Mutating a minibinder against UvrABC system protein B

The target is UvrABC system protein B from a Lachnospiraceae bacterium, possibly just one domain of it.

Target sequence: MRDLIAVSKKVAAEELRMEKDQESMSKKELEKLIQDLTKQMKKAAAELNFEAAAELRDKLVELKKMLNDL

Starting binder, 91 residues: SELEEEILEEARELAEEFKAFVLELYEKYAKNGRLSKESRELLLDIDDAFFEGLLKYVREEAKDGEDDVLDVVEELMKKLRAFVRKLIRAQ

This is the structural model for those sequences.
């Protein structure tokens, strides 16, 4: 009973977020995206691909600013 | 050899590109000249990632056993690590 209500609340929160523009991502989703892109930036640096690493760095800066505003 | 000198020259150029990248990363991540612990660890992780890639590149180009080439690359790595540590201690 309690678990079903918690799951239902989570699904509804996700749907509401999807109805907003992309800059209204949830804090957890933004943290995961930052984490994923940080791994990609490390990989690009390990591949000596500094163009790709710099693009990911700049995107990460924008995402971190968004996270800070939440 | 001429090949070895070309490999070392490219390694030095890659190291300079890396320094510029790391400096930009520091400048964009620092707040009021200060880095979070997470950002300091990121700079060190990125430095490690670059060294892994550079060593792989040099070993593939120098074909196993040019110890002198690897020694020069290792000194480059030590200088870059010192550079990263200096950025981290700027707070």
């Amino acid at each position: 009973m309690r678990d079903l209500i918690a799951v239902s609340k989570k699904v509804a929160a996700e749907e509401l977020r999807m109805e907003k523009d992309q800059e209204s991502m949830s804090k957890k989703e933004l943290e995961k995206l930052i984490q994923d892109l940080t791994k990609q930036m490390k990989k690009a640096a390990a591949e000596l691909n500094f163009e790709a690493a710099a693009e990911l760095r700049d995107k990460l800066v924008e995402l971190k600013k968004m996270l800070n505003d939440l | 050899s001429e090949l070895e000198e070309e490999i070392l020259e490219e390694a030095r150029e890659l190291a300079e590109e890396f320094k510029a990248f790391v400096l930009e990363l520091y400048e964009k991540y620092a707040k009021n000249g200060r880095l979070s612990k997470e950002s300091r660890e990121l700079l060190l992780d990125i430095d490690d990632a670059f060294f892994e890639g550079l060593l792989k590149y040099v070993r593939e180009e120098a074909k196993d056993g040019e110890d002198d080439v690897l020694d020069v690359v290792e000194e480059l790595m030590k200088k870059l690590r010192a550079f990263v540590r200096k950025l981290i201690r700027a707070q």

The site is largely helical. It includes the target's nonpolar Met41, Leu48, Phe50 and Val61 and its charged Lys42, Arg57, Asp58 and Lys64, and two binder helices lie against it. All structures and binding effects here are computed, not measured. Each trial mutates the baseline, meaning the best binder so far.

1. Problem: Is K28W predicted to enhance binding? Solution: No, it reduces it sharply. Lys28, in the binder's first helix, rests against the target's Arg57 and Val61 and forms a salt bridge with Asp58. With tryptophan, no reliable pose emerges, perhaps because the bulky, neutral ring cannot replace that charge pair.

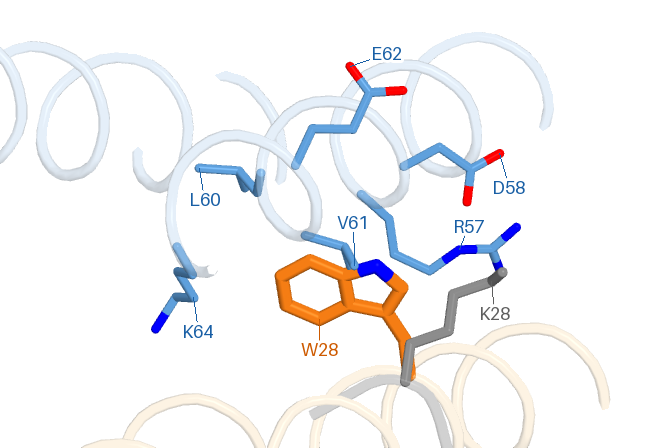
K28W laid onto the earlier pose near the target's Arg57, Asp58 and Val61, with the old side chain gray, the new one orange and target residues blue. Throughout, dashed lines are the polar contacts of just the one model drawn; the description keeps to bonds found in a majority of the models.

2. Problem: How does E17R look for predicted binding? Solution: Promising: binding improves. Both side chains lie against the target's Phe50 from the first helix, so the contacts do not explain the gain. A positive charge may better suit the target's nearby Glu51. E17R joins the baseline.

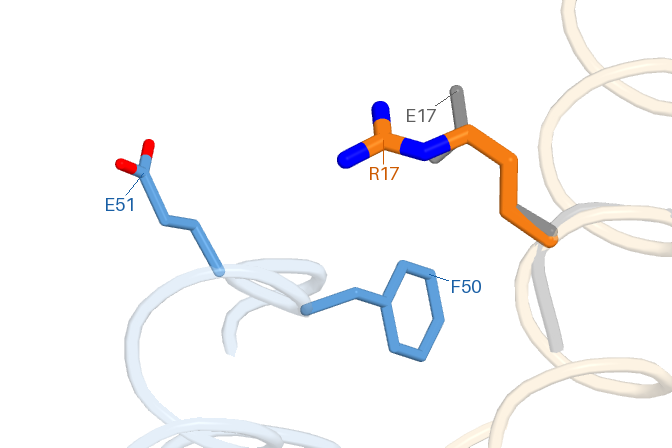
E17R beside the target's Phe50 and Glu51.

3. Problem: Would L14F, K28R and Y29F together make modelled binding worse or better? Solution: Far worse. In the baseline's first helix, Leu14 touches the target's Leu48, Lys28 pairs with its Asp58, and Tyr29 meets its Val61 and Lys64. The variant has no dependable pose, and no single mutation can be blamed.

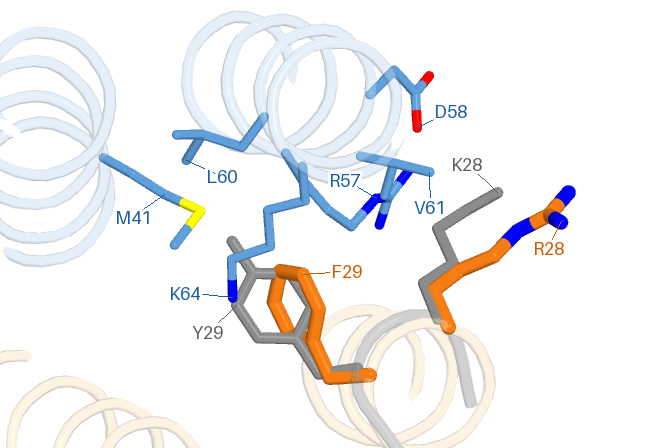
K28R and Y29F laid onto the earlier pose near the target's Arg57, Asp58, Val61 and Lys64.

4. Problem: Were the binder to carry G53F, how would it fare? Solution: Likely far worse than the baseline. Gly53, in the second helix, only grazes the target's Ala46 and Leu48. Phenylalanine leaves the docking uncertain, which suggests there is no room for a ring here.

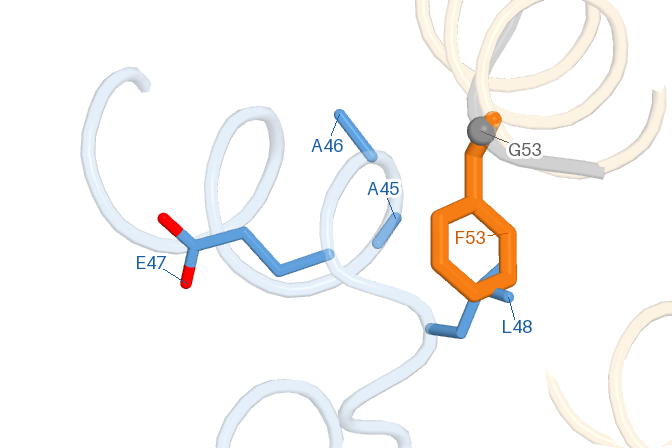
G53F laid onto the earlier pose beside the target's Ala46 and Leu48.

5. Problem: Does E38D enhance computed binding? Solution: No, it reduces it. Neither acid holds a steady target contact from this second-helix position, although the binder's Leu42 loses touch with the target's Lys42. Any effect seems indirect, and the contacts leave its cause unclear.

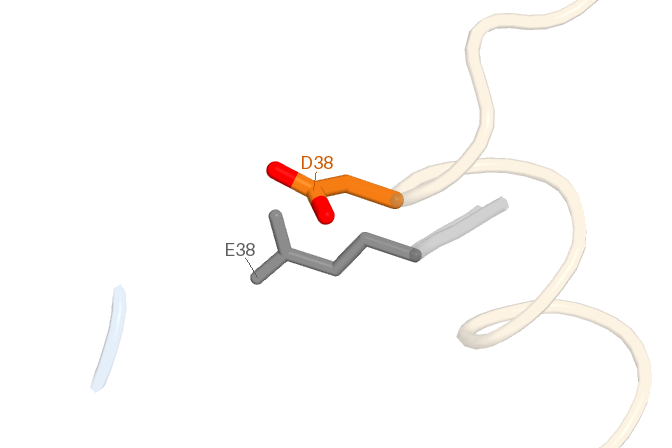
E38D, with no target residue close enough to draw.

6. Problem: How does F21L look for predicted binding? Solution: Very poor; binding deteriorates steeply. Phe21, in the first helix, spans the target's Met41, Phe50, Ala53, Ala54 and Arg57. Leucine gives no trustworthy pose. It is also hydrophobic, but probably too small to cover this broad patch.

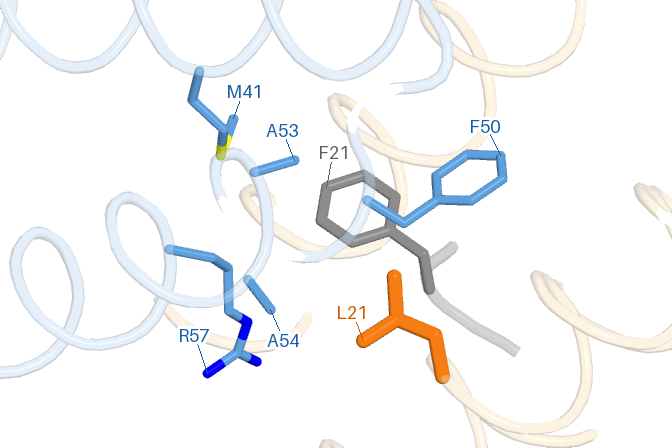
F21L among the target's Met41, Phe50, Ala53, Ala54 and Arg57.

7. Problem: Would L42I make modelled binding worse or better? Solution: Much worse. Leu42, in the second helix, sits on the target's Thr38, Met41 and Lys42. Isoleucine keeps Met41 but otherwise meets Arg57, Leu60, Val61 and Lys64, indicating a shifted pose. The binder's Tyr29 gains a hydrogen bond to the target's Asp58, and Glu38 reaches the target's Lys64. However, the binder's Phe21 and Leu25 leave the target's Met41, and Glu24 leaves the target's Arg57. These losses may outweigh the gains.

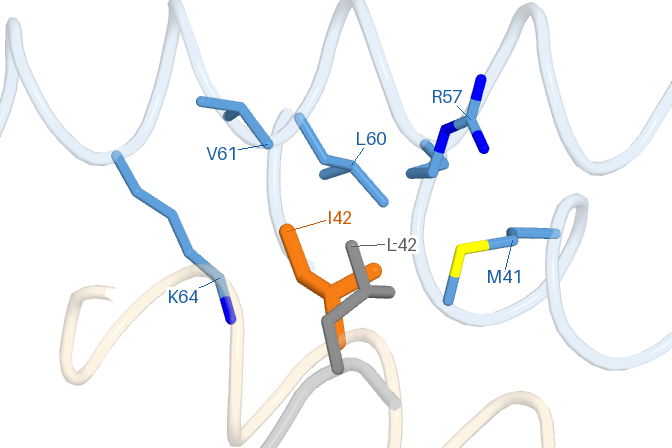
L42I with the old binder laid onto the new pose, near the target's Met41, Arg57, Leu60, Val61 and Lys64.

8. Problem: Were the binder to carry L14F, E38D and L42I, how would it fare? Solution: Likely better than the baseline. Ile42 takes up the same shifted position, with the same losses, and Tyr29 again bonds to the target's Asp58. Now Asp38 touches the target's Lys64 and hydrogen-bonds to Asn68, while Phe14 extends from the target's Leu48 to its Phe50. The binder's Phe21 gains a backbone hydrogen bond with the target's Arg57, though Lys28 comes close to that like charge.

E38D and L42I each did harm alone, so the mutations appear to depend on one another, perhaps because the shift gives Asp38 a partner. None earns sole credit, and all three enter the baseline.

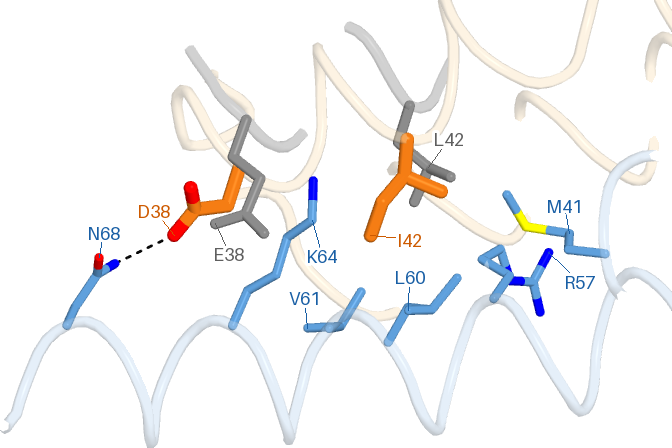
L42I and E38D with the old binder laid onto the new pose, near the target's Met41, Leu60, Val61, Lys64 and Asn68.

9. Problem: Is R17H predicted to enhance binding? Solution: No, it reduces it greatly. In this baseline, Arg17 lies on the target's Phe50 and forms a salt bridge with Glu51. Histidine yields no convincing complex. Being shorter and mostly neutral, it probably cannot do both jobs.

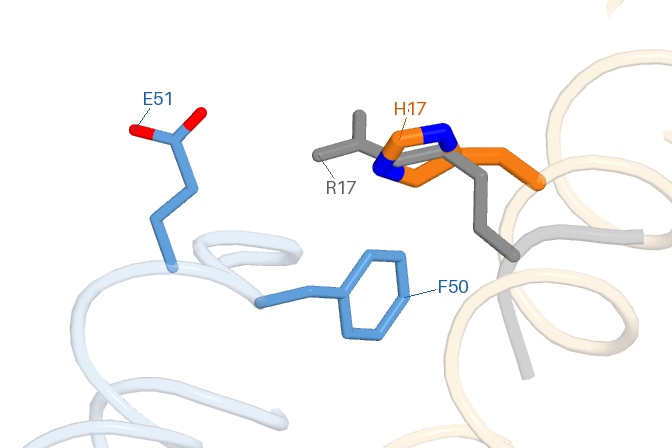
R17H beside the target's Phe50 and Glu51.

10. Problem: How do D38E, E41M and Y57E together look for computed binding? Solution: Very poor, with no reliable pose. In the baseline's second helix, Asp38 bonds to the target's Asn68, Glu41 forms a salt bridge with its Lys64, and Tyr57 merely brushes its Leu48. Methionine cannot keep that bridge, a plausible cost, but the three effects cannot be separated.

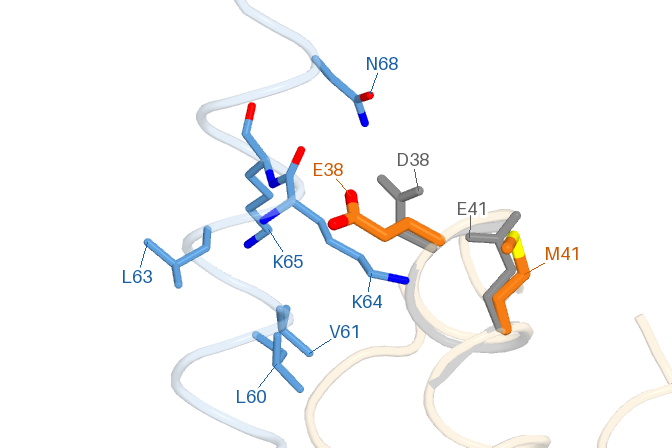
D38E and E41M laid onto the earlier pose near the target's Lys64 and Asn68.

11. Problem: Would R17M, F21V and E41K together make predicted binding worse or better? Solution: Far worse, and the docking becomes uncertain. Methionine drops the charge that pairs with the target's Glu51, valine shrinks the side chain covering its Phe50, Ala53, Ala54 and Arg57, and lysine puts a like charge by its Lys64. Any of these could be responsible.

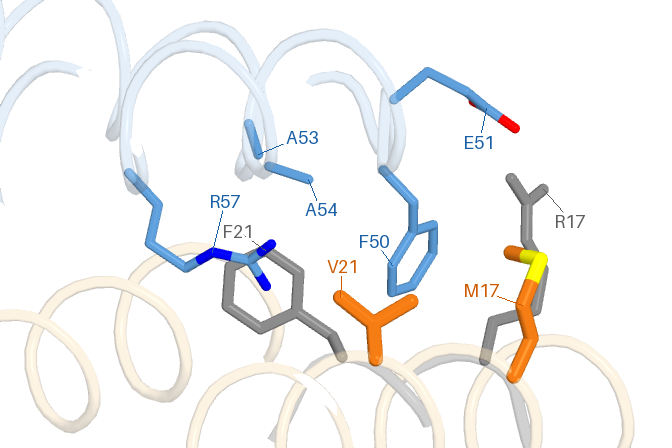
F21V and R17M laid onto the earlier pose near the target's Phe50, Glu51, Ala54 and Arg57.

12. Problem: Were the binder to carry I42F, how would it fare? Solution: Likely much worse than the baseline. Ile42 nestles among the target's Met41, Arg57, Leu60, Val61 and Lys64, whereas phenylalanine returns to Thr38, Met41 and Lys42, where leucine sat. The binder's Phe21 regains the target's Met41, but both Phe14 and Phe21 lose the target's Phe50. The ring seems a poor fit for the shifted pose.

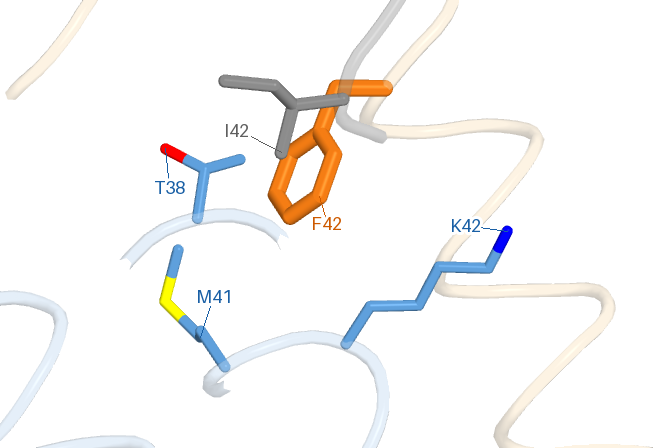
I42F with the old binder laid onto the new pose, beside the target's Thr38, Met41 and Lys42.

13. Problem: Does D45S enhance modelled binding? Solution: No, it reduces it sharply. Asp45, in the second helix, lies against the target's Lys42. With serine the binder finds no dependable pose, suggesting that a negative charge beside this lysine matters.

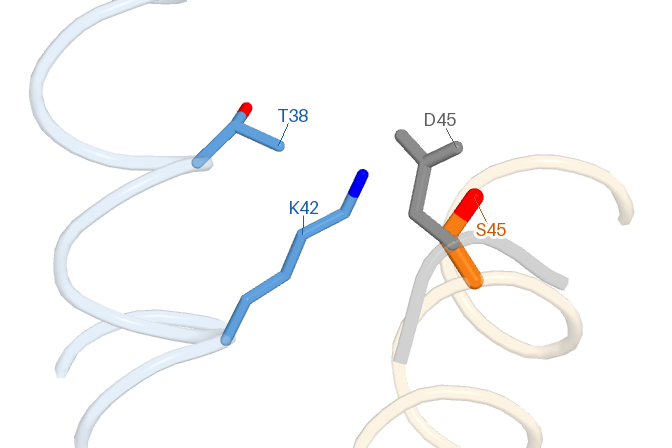
D45S laid onto the earlier pose beside the target's Thr38 and Lys42.

14. Problem: How does Y29F look for predicted binding? Solution: Very poor; no credible pose remains. Tyr29 touches the target's Asp58 and Val61 and hydrogen-bonds to Asp58. Phenylalanine lacks only the hydroxyl, so that bond is probably important. Y29F may also have hurt trial 3, although that baseline lacked the bond.

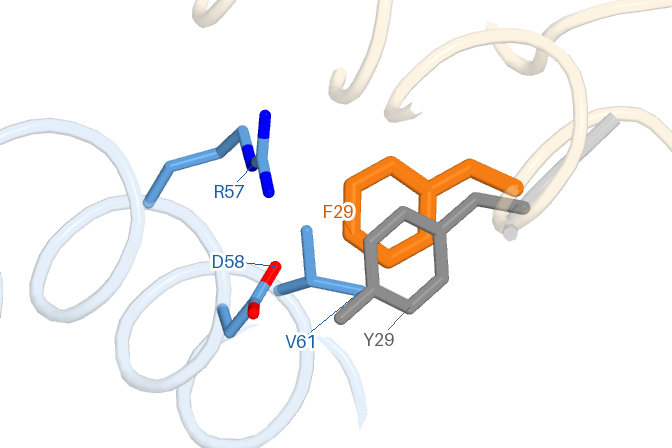
Y29F laid onto the earlier pose near the target's Arg57, Asp58 and Val61.

15. Problem: Would E41R make computed binding worse or better? Solution: Far worse. Glu41 pairs with the target's Lys64, and arginine leaves the complex without a clear pose. Attraction presumably becomes repulsion, which is consistent with the losses in both combinations that removed this acid.

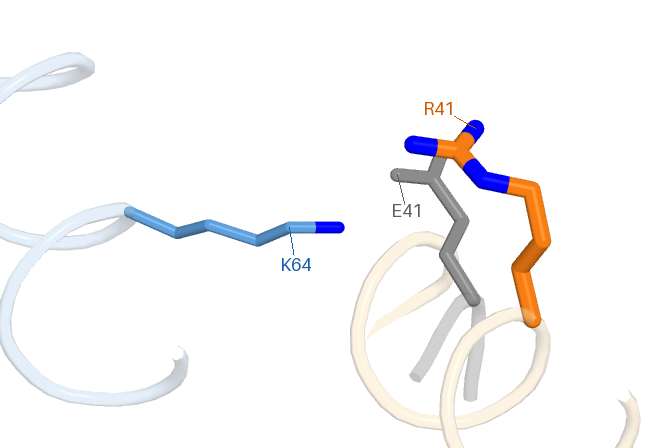
E41R laid onto the earlier pose beside the target's Lys64.

16. Problem: Were the binder to carry I46L, how would it fare? Solution: Likely better than the baseline. Ile46, in the second helix, touches the target's Met41 and Ala45; leucine keeps Met41 and trades Ala45 for Arg57. The binder's Asp45 gains a salt bridge with the target's Lys42, while Phe21 loses its backbone hydrogen bond with Arg57. Branching farther from the backbone may let leucine fit more comfortably. I46L is kept.

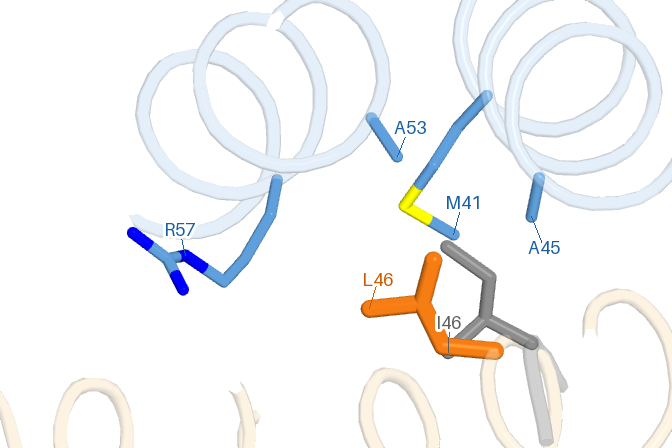
I46L among the target's Met41, Ala45, Ala53 and Arg57.

The best design carries L14F, E17R, E38D, L42I and I46L. It is predicted to bind far better than the starting binder, with a confidently modelled interface.

Final sequence: SELEEEILEEAREFAERFKAFVLELYEKYAKNGRLSKDSREILLDLDDAFFEGLLKYVREEAKDGEDDVLDVVEELMKKLRAFVRKLIRAQ

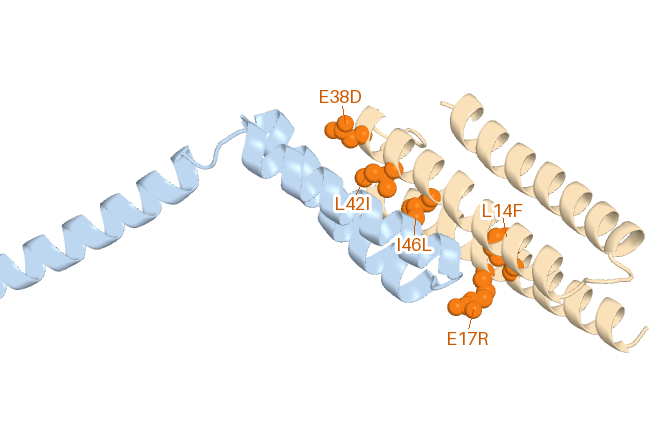
The final complex, with the target pale blue, the binder pale orange and side chains that differ from the start as orange spheres.

The predictions favor a hydrophobic center edged with matched polar groups. Around the target's Phe50, they favor a full aromatic ring at binder position 21 and arginine at 17, accompanied by Phe14, Phe18 and Phe50. Against the target's Met41 and Arg57, they favor leucine at 46 and isoleucine at 42, the latter helping only in the company of Phe14 and Asp38.

At the edges, they favor Lys28 and the Tyr29 hydroxyl facing the target's Asp58, and acids at binder positions 38, 41 and 45 facing its Asn68, Lys64 and Lys42, respectively. They disfavor bulky rings at binder positions 28, 42 and 53, a smaller side chain at 21, histidine at 17, a positive charge at 41, and losing the acid at 45 or the hydroxyl at 29.